Target, a hydrogenase maturation protease from sulfur-oxidizing symbionts: MPPILLIGYGNLARGDDALGPLLLDRIRPWIKQQGLPVDLLQEHQLQAELIMDLRERDLVIFIDASVGINSAIDFRRVEPEDNSSFTTHAVSPGTLLKTCINLYAEAPADTYVLSIRGYDFSLGEALSQQAAENLVAAIEFLKKHLNKRITETTGKPA

Starting design, a 65-residue minibinder: QLLFSGSESEEEEKMRIIKEILKRYKAAADKIKAEARADGDEEEARRRLRETKRMFREKIREVLQ

Here is the predicted structure of the unmutated complex.
């Protein structure tokens, strides 16, 4: 199982809510070309079964759209959290992480959310122009982060 | 007037069932890995792990419906 997991989630049919899945589509060729040990999961929404994919990972990055950030992107560590809406709505990354710890007594060593600022979430809309620009920024950030991470863990030959 | 709480009880029961399914998935996956460690057949273990995960994912999805 690849040690790095990227989870891009959102509704492809709802404008800027497609940012997470679209990031995965855009970065997949580069990951393949570089031969990186990265697993890519595209989800409509986060659900409980995703915990089966969190085991034995060194790094997990959740990627979604957000209206609640003031910058093009935001990158933050996930904190474990309790959430009683585990079965009826999309679960949060924090709830998934908490449940993984509770069930397995272990979690991915590093877990983050990469949020991409979105603007228009209307049904049937394409990405807004501003969201498309933010998507470019997110891709460049993530490539840089992954390159740094893999260089550090592989001890890049001199 | 008593509020109908059946949906809250149903949610709690679904949550409990899903957590039990995930616990059983962990046990099944750990067994496959231990057997692969003994037998040395990594390709067969990966195949079995994929099938096991698919089975348990379907069980969870049935509960969420």
């Amino acid at each position: 199982m690849p040690p790095i997991l990227l989870i891009g989630y959102g509704n492809l049919a709802r404008g800027d809510d497609a940012l997470g899945p679209l990031l995965l589509d855009r970065i997949r060729p580069w990951i393949k070309q570089q031969g990186l040990p990265v697993d890519l999961l595209q989800e409509h929404q986060l659900q409980a079964e995703l915990i089966m994919d969190l085991r034995e990972r060194d790094l997990v990055i959740f990627i979604d759209a957000s209206v609640g950030i003031n910058s093009a992107i935001d990158f933050r560590r996930v904190e474990p959290e309790d959430n009683s809406s585990f079965t009826t709505h999309a679960v949060s990354p924090g709830t998934l992480l908490k449940t993984c710890i509770n069930l397995y007594a272990e979690a991915p060593a590093d877990t983050y959310v990469l949020s991409i600022r979105g603007y228009d979430f209307s049904l049937g809309e394409a990405l807004s122009q501003q969201a498309a620009e933010n998507l470019v920024a997110a891709i460049e950030f993530l490539k840089k982060h992954l390159n740094k991470r893999i260089t550090e863990t592989t001890g890049k030959p001199a | 007037q008593l509020l109908f709480s059946g949906s809250e009880s149903e949610e709690e029961e679904k949550m409990r069932i899903i957590k039990e399914i995930l616990k059983r998935y962990k046990a099944a996956a750990d067994k496959i890995k231990a057997e692969a460690r003994a037998d040395g057949d990594e390709e067969e273990a990966r195949r079995r792990l994929r099938e096991t995960k698919r089975m348990f994912r379907e069980k969870i999805r049935e509960v969420l419906q």

The site on the target centred on a hydrophobic patch of helical residues: Ile51, Met52, Leu103 and Tyr104. Beside it lay the charged Glu49, Asp53, Arg55 and Glu56, and a loop that included Ser85, Phe86, Thr87 and Thr88. The binder laid two helices across this surface. All complexes were modeled, so the structures and binding outcomes are predictions rather than measurements.

Each trial mutated the template, meaning the best binder up to that point, and was compared with it.

## Trial 1

Leu22→Phe, in the binder's first helix, came with Arg57→Glu in its second. The leucine had rested on target Ile51 and Leu103, with a backbone hydrogen bond to Tyr104, and the arginine lay against target Glu49 and Met52. The variant ranked worse and could not be placed reliably. A carboxylate beside target Glu49 may have been repelled, though the mutations were not separated.

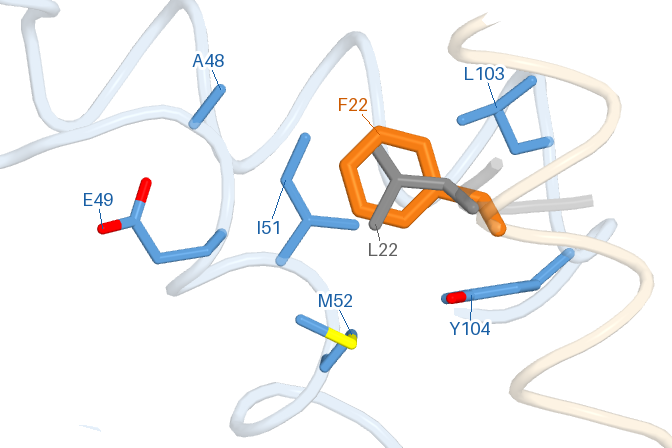
Leu22→Phe near target Ile51, Met52, Leu103 and Tyr104, with the old side chain gray, the new one orange and target residues blue. Throughout, dashed lines are the polar contacts of just the one model drawn; some don't hold up in repeat predictions, and the text doesn't count them.

## Trial 2

Ile18→Val and Ala29→Val replaced first-helix residues that had, respectively, contacted target Thr87 and grazed Arg55. Predicted binding was essentially unchanged, and the template was kept. The binder shifted, leaving Val18 just brushing target Ile51 and Leu103 and Val29 without a stable partner. Small packing gains and losses elsewhere may have cancelled.

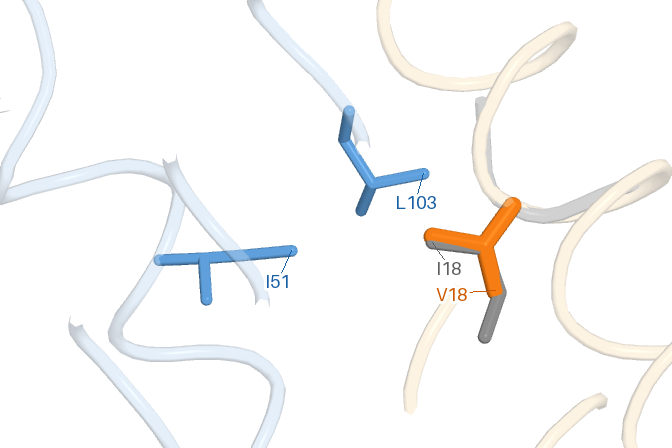
Ile18→Val near target Ile51 and Leu103, with the old binder superposed on the new pose.

## Trial 3

Glu11→Asn was paired with Lys26→Trp. The glutamate had touched target Thr88, while the lysine lay on target Tyr104, close to the similarly charged Arg55. This design ranked level with the template and was set aside. In a shifted pose, Asn11 had no lasting contact and Trp26 leaned on target Arg55. Any relief from repulsion was perhaps offset by binder Leu22 leaving target Ile51 and Leu103.

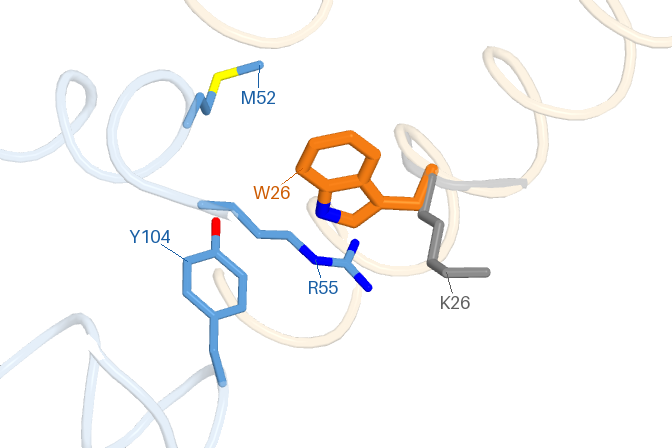
Lys26→Trp near target Met52, Arg55 and Tyr104, with the old binder superposed on the new pose.

## Trial 4

Tyr25→His exchanged a first-helix ring that had sat against target Met52. The mutation was predicted to strengthen binding greatly, and this became the template. His25 kept the methionine contact and hydrogen-bonded to target Tyr104. Binder Leu22 also gained packing on Tyr104, and binder Lys19 reached target Phe86. The smaller, polar ring probably let the helix settle more snugly against the patch.

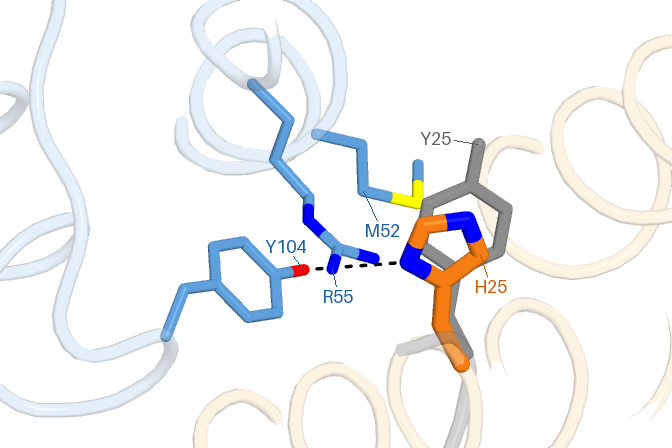
Tyr25→His beside target Met52, Arg55 and Tyr104.

## Trial 5

Lys26→Met removed the charge from a side chain lying on target Tyr104. The result was expected to be a much weaker binder. Met26 touched both Arg55 and Tyr104 of the target, so its own contacts did not explain the drop. Farther along the helix, binder Met15 lost target Thr87 and binder Lys19 lost Phe86, which may have mattered more.

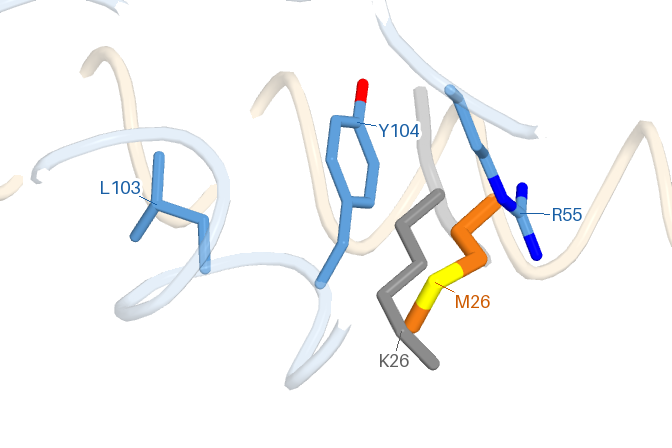
Lys26→Met beside target Arg55, Leu103 and Tyr104.

## Trial 6

Phe56→Tyr added a hydroxyl to a second-helix ring that rested on target Met52. It ranked worse. Tyr56 still met the methionine, but the first helix lost contacts with target Phe86 and Thr87. Making room for the polar hydroxyl may have disturbed how the two helices sat.

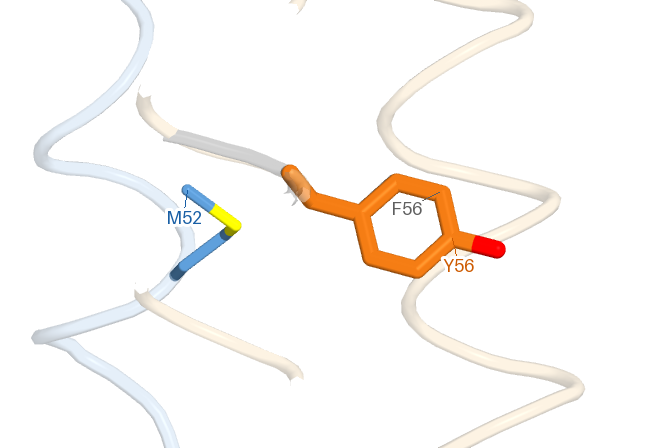
Phe56→Tyr against target Met52.

## Trial 7

Met15→Glu and Leu49→Ala were made together. The methionine had spanned target Ser85, Phe86 and Thr87, whereas the leucine, in the second helix, had no regular partner on the target. The pair was predicted to strengthen binding, and both mutations entered the template. Glu15 touched only target Phe86, and Ala49 stayed clear. Binder Lys33 no longer sat near the like charge of target Arg55, but the contacts offered no clear explanation, and neither mutation could be credited alone.

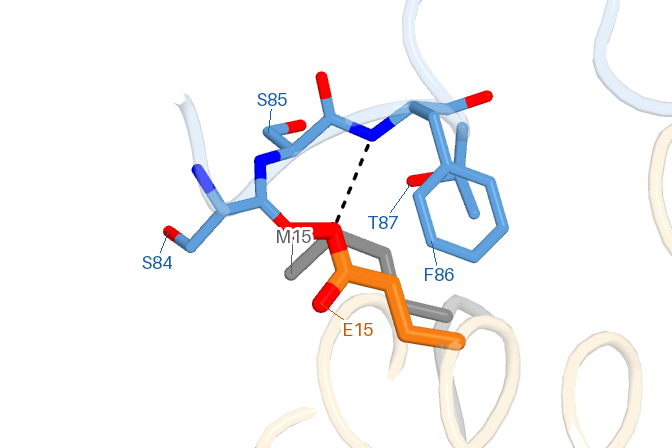
Met15→Glu beside the target loop from Ser84 to Thr87.

## Trial 8

Leu22→Asn accompanied Lys26→Tyr. The leucine by now nestled among target Ile51, Met52, Leu103 and Tyr104, and the lysine lay on Tyr104 near Arg55. The variant ranked far worse, with no dependable binding pose. Burying a polar amide in the hydrophobic patch was the likeliest cost, although the tyrosine could have contributed.

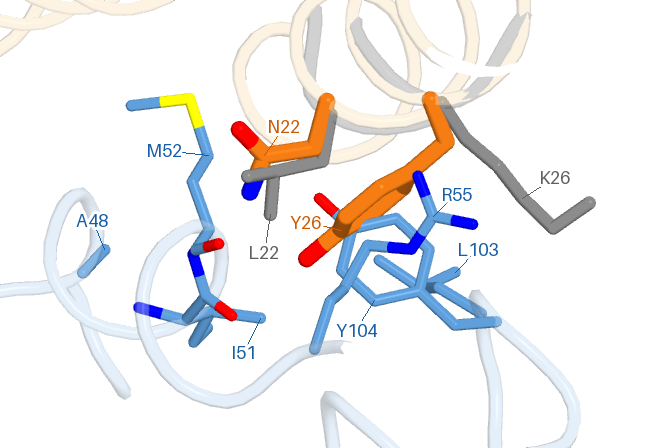
Leu22→Asn and Lys26→Tyr near target Ile51, Met52, Arg55, Leu103 and Tyr104, with the variant superposed on the earlier pose.

## Trial 9

Glu15→Gln and Lys26→Ile neutralized the residues touching target Phe86 and Tyr104, respectively. Together they were predicted to weaken binding sharply. Both new side chains kept those partners, but binder Leu22 lost its packing on target Tyr104. The branched isoleucine may have crowded that junction, though a cost from the lost charges could not be excluded.

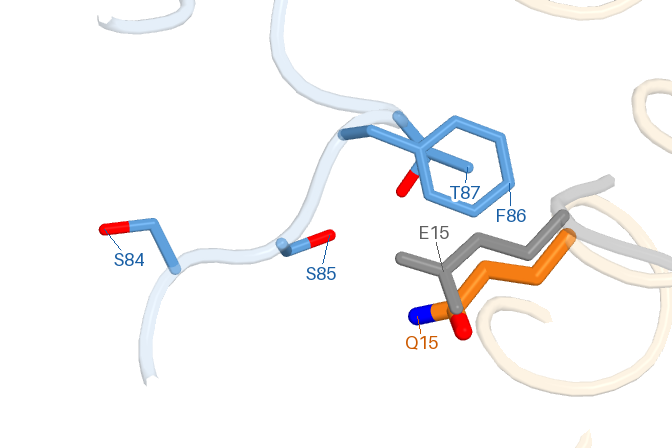
Glu15→Gln beside target Ser85, Phe86 and Thr87.

## Trial 10

Arg57→Asn and Ile60→His both fell in the second helix. The arginine had formed salt bridges with target Glu49 and Asp53, and the isoleucine had covered target Ala48, Glu49 and Met52. A much weaker binder was expected, and its position on the target was uncertain. Asparagine lacked the charge and reach for those bridges, while histidine brought polarity to a largely nonpolar contact, so either could have been responsible.

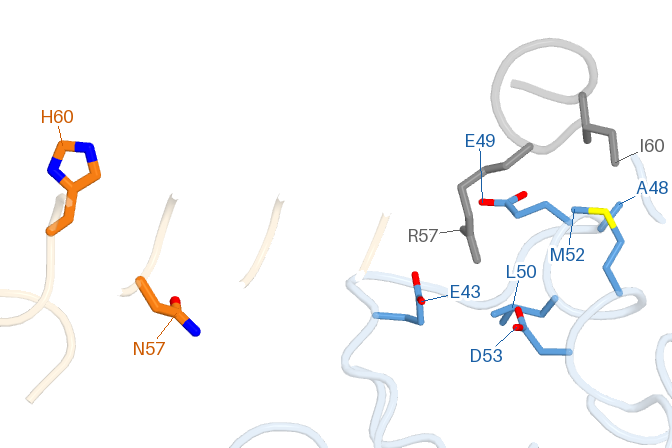
Arg57→Asn and Ile60→His near target Ala48, Glu49, Met52 and Asp53, with the variant superposed on the earlier pose.

## Trial 11

Phe56→Leu and Arg57→Glu altered the ring on target Met52 and the arginine bridging target Glu49 and Asp53. This combination ranked far worse and gave no trustworthy pose. Charge reversal plausibly turned attraction into repulsion, echoing trial 1, and the smaller leucine may have added a packing defect.

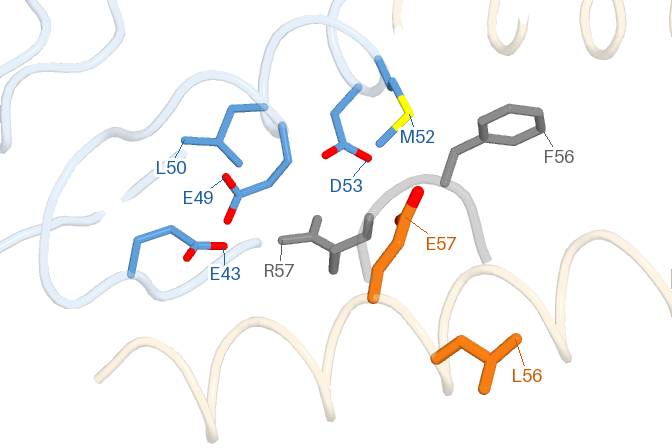
Phe56→Leu and Arg57→Glu near target Glu49, Met52 and Asp53, with the variant superposed on the earlier pose.

## Trial 12

Leu22→Ile was combined with Phe56→Leu. Both original residues had touched target Met52, with Leu22 also reaching Ile51, Leu103 and Tyr104. Binding was predicted to weaken greatly. Leu56 stayed on the methionine, but Ile22 retained only target Leu103 and Tyr104, without the backbone hydrogen bond. Binder Asp30 also lost its salt bridge to target Arg55. Branching close to the backbone probably filled the patch less well, although position 56 may have shared the blame.

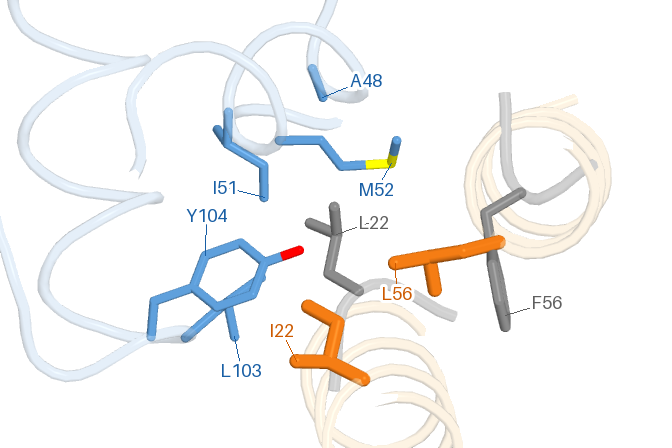
Leu22→Ile and Phe56→Leu among target Ile51, Met52, Leu103 and Tyr104.

## Trial 13

His25→Phe and Arg57→Ile put hydrophobic side chains in place of the histidine on target Met52 and the arginine paired with target Glu49 and Asp53. The design ranked far worse, and no convincing pose emerged. Isoleucine could not answer the target's acids, and phenylalanine resembled the earlier tyrosine, so both mutations may have hurt.

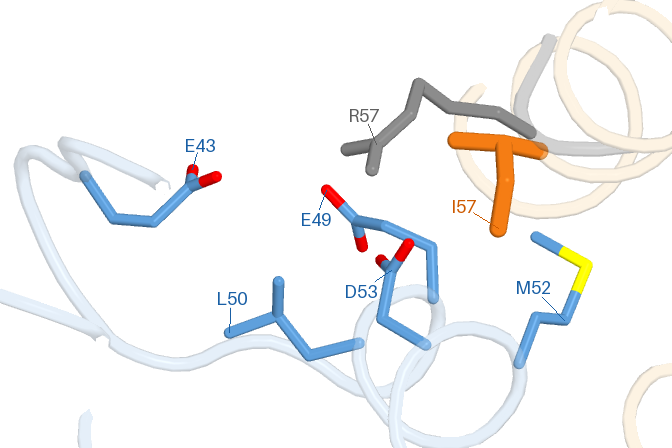
Arg57→Ile near target Glu49, Met52 and Asp53, with the variant superposed on the earlier pose.

## Trial 14

Glu15→Phe came with the reversion His25→Tyr, at residues touching target Phe86 and Met52, respectively. The variant was expected to be a weaker binder. Each ring kept its predecessor's partner, and the binder gained contacts with target Thr88 and Leu103. However, binder Ile18 and Lys19 left target Phe86, and binder Leu22 lost its packing on Tyr104. This partly undid the gains of trial 4, suggesting again that histidine seated the helix better, though Phe15 could also have interfered.

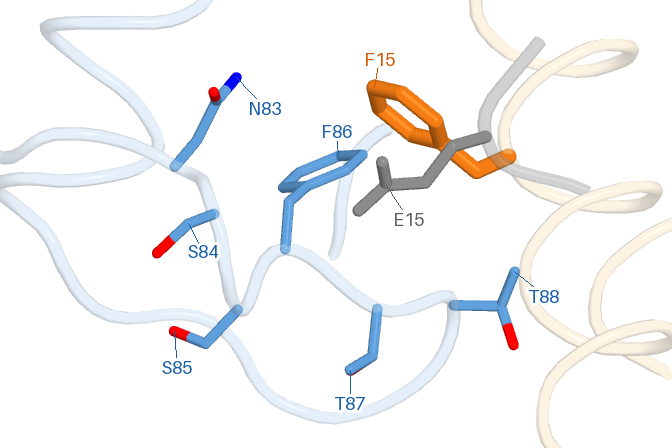
Glu15→Phe beside target Ser85, Phe86, Thr87 and Thr88.

## Trial 15

Lys14→Trp and Lys26→Arg replaced a lysine on target Thr87 and another on Tyr104, near Arg55. The pair ranked far worse. Yet Trp14 spread over target Thr87 and Thr88, and Arg26 kept Tyr104 while hydrogen-bonding to the backbone of target Leu103. The added contacts left the decline unexplained.

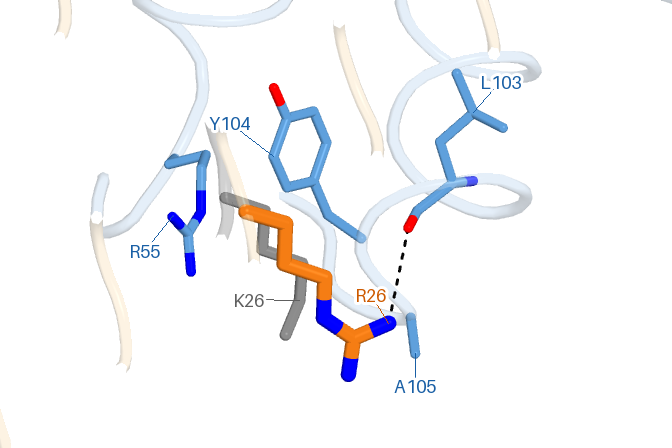
Lys26→Arg near target Arg55, Leu103 and Tyr104.

## Trial 16

Lys19→Val shortened a first-helix side chain lying between target Phe86 and Leu103. No appreciable change in binding was predicted, and the lysine was retained. Valine touched the same residues, suggesting that the hydrocarbon part of the lysine, rather than its charge, made this contact.

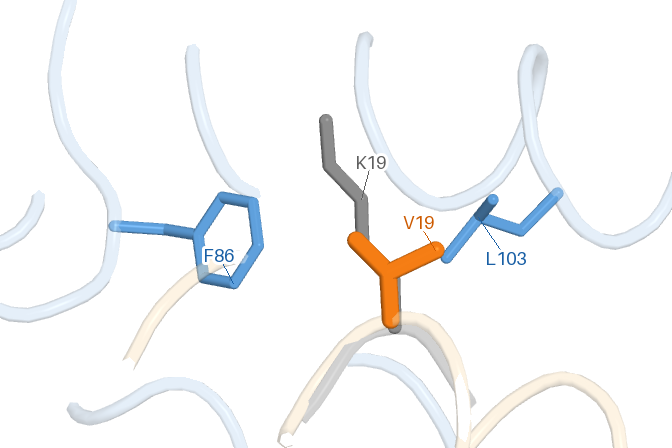
Lys19→Val between target Phe86 and Leu103.

## Trial 17

Leu22→Phe was joined by Lys33→Arg. The leucine had filled the hydrophobic patch, and the lysine had formed a salt bridge with target Glu56. The variant ranked about the same and was not adopted. Phe22 kept all the packing partners but lacked the backbone hydrogen bond, while Arg33 preserved the bridge and came close to target Arg55. The patch apparently tolerated an aromatic ring, making Arg57→Glu the likelier cause of the decline in trial 1.

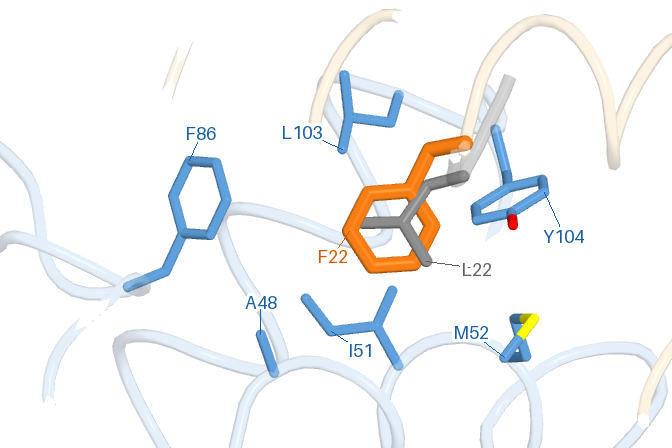
Leu22→Phe among target Ile51, Met52, Leu103 and Tyr104.

## Trial 18

Glu20→Asp was paired with Lys26→Met. The glutamate had made no consistent target contact, and the lysine lay on target Tyr104 near Arg55. This design was expected to be a stronger binder and became the template. Asp20 remained off the interface, while Met26 rested on target Arg55 and Tyr104.

Removing a positive charge beside an arginine made chemical sense, but the same mutation had ranked far worse in trial 5, with the same partners. Its effect therefore seemed to depend on the surrounding sequence, now different at binder positions 15, 20 and 49. This time, the contacts with the target loop survived.

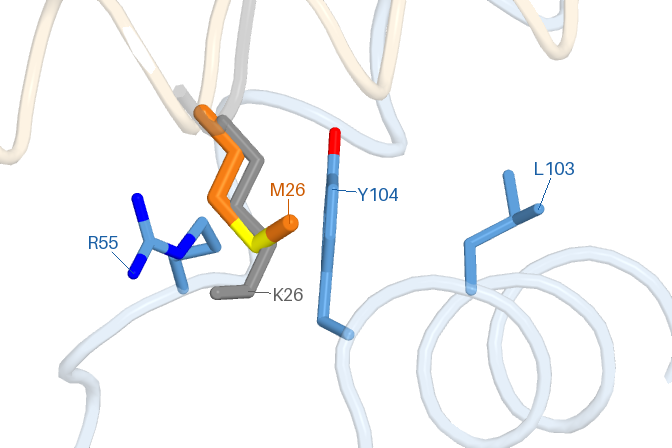
Lys26→Met beside target Arg55, Leu103 and Tyr104.

## Trial 19

Ile21→Leu, at a first-helix position with no persistent target contact, came with Arg61→Lys, at a second-helix salt bridge to target Glu49. The pair ranked better and was carried forward. Lys61 kept the bridge and also lay against the glutamate. Leu21 stayed off the target, but binder Ile18 picked up target Thr87. A subtle reseating of the helices could have come from either mutation.

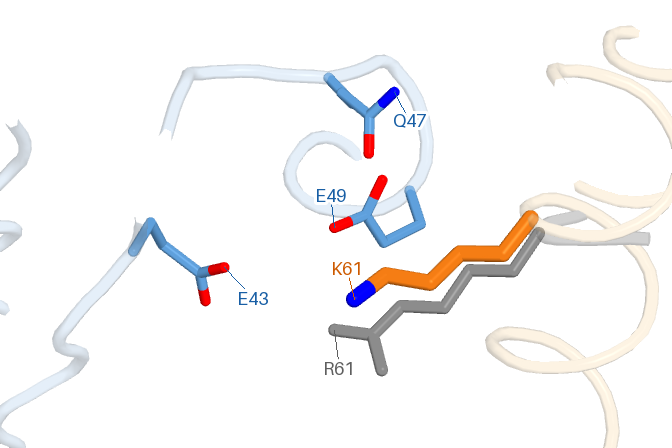
Arg61→Lys near target Glu43, Gln47 and Glu49.

## What the target wanted

The best design came from trial 19 and ranked far better than the start, with a confidently modeled interface. It carried Met15→Glu, Glu20→Asp, Ile21→Leu, Tyr25→His, Lys26→Met, Leu49→Ala and Arg61→Lys.

Final sequence: QLLFSGSESEEEEKERIIKDLLKRHMAAADKIKAEARADGDEEEARRRARETKRMFREKIKEVLQ

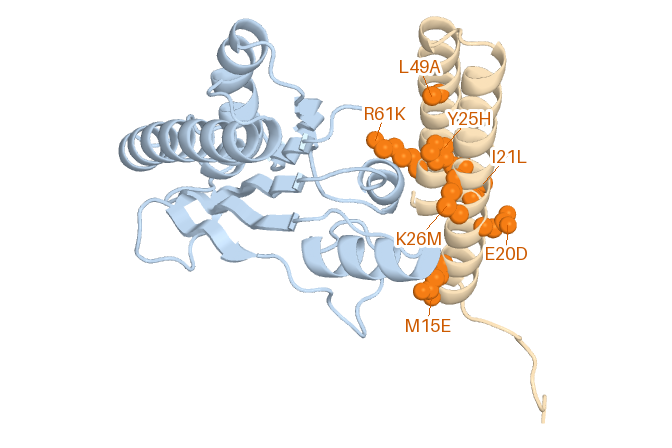
The final complex, with the target pale blue, the binder pale orange and side chains that differ from the start shown as orange spheres.

The predictions favored a sizeable hydrophobic side chain at binder position 22, filling the patch of target Ile51, Met52, Leu103 and Tyr104. Leucine served, phenylalanine seemed tolerated, and variants with asparagine or isoleucine ranked far worse. Binder His25, Phe56 and Ile60 surrounded target Met52. Histidine was the only isolated improvement, although its hydrogen bond to target Tyr104 did not persist, so its fit may have mattered more. At position 56, phenylalanine was preferred to tyrosine.

Around this core, the predictions favored positive side chains at binder positions 53, 57 and 61, facing target Asp53 and Glu49. Every variant lacking binder Arg57 lost a reliable pose, though each carried a second mutation. Binder Asp30 and Lys33 complemented target Arg55 and Glu56, while methionine at position 26 was favored only in the later background.

Binder Lys14, Glu15, Ile18, Lys19 and Leu64 held the target loop at Phe86 and Thr87, and variants with large aromatics at position 14 or 15 ranked worse despite extra contacts. Above all, the predictions argued against a polar residue at binder position 22, an acidic or neutral one at 57, and changes that loosened the first helix from target Phe86 and Tyr104.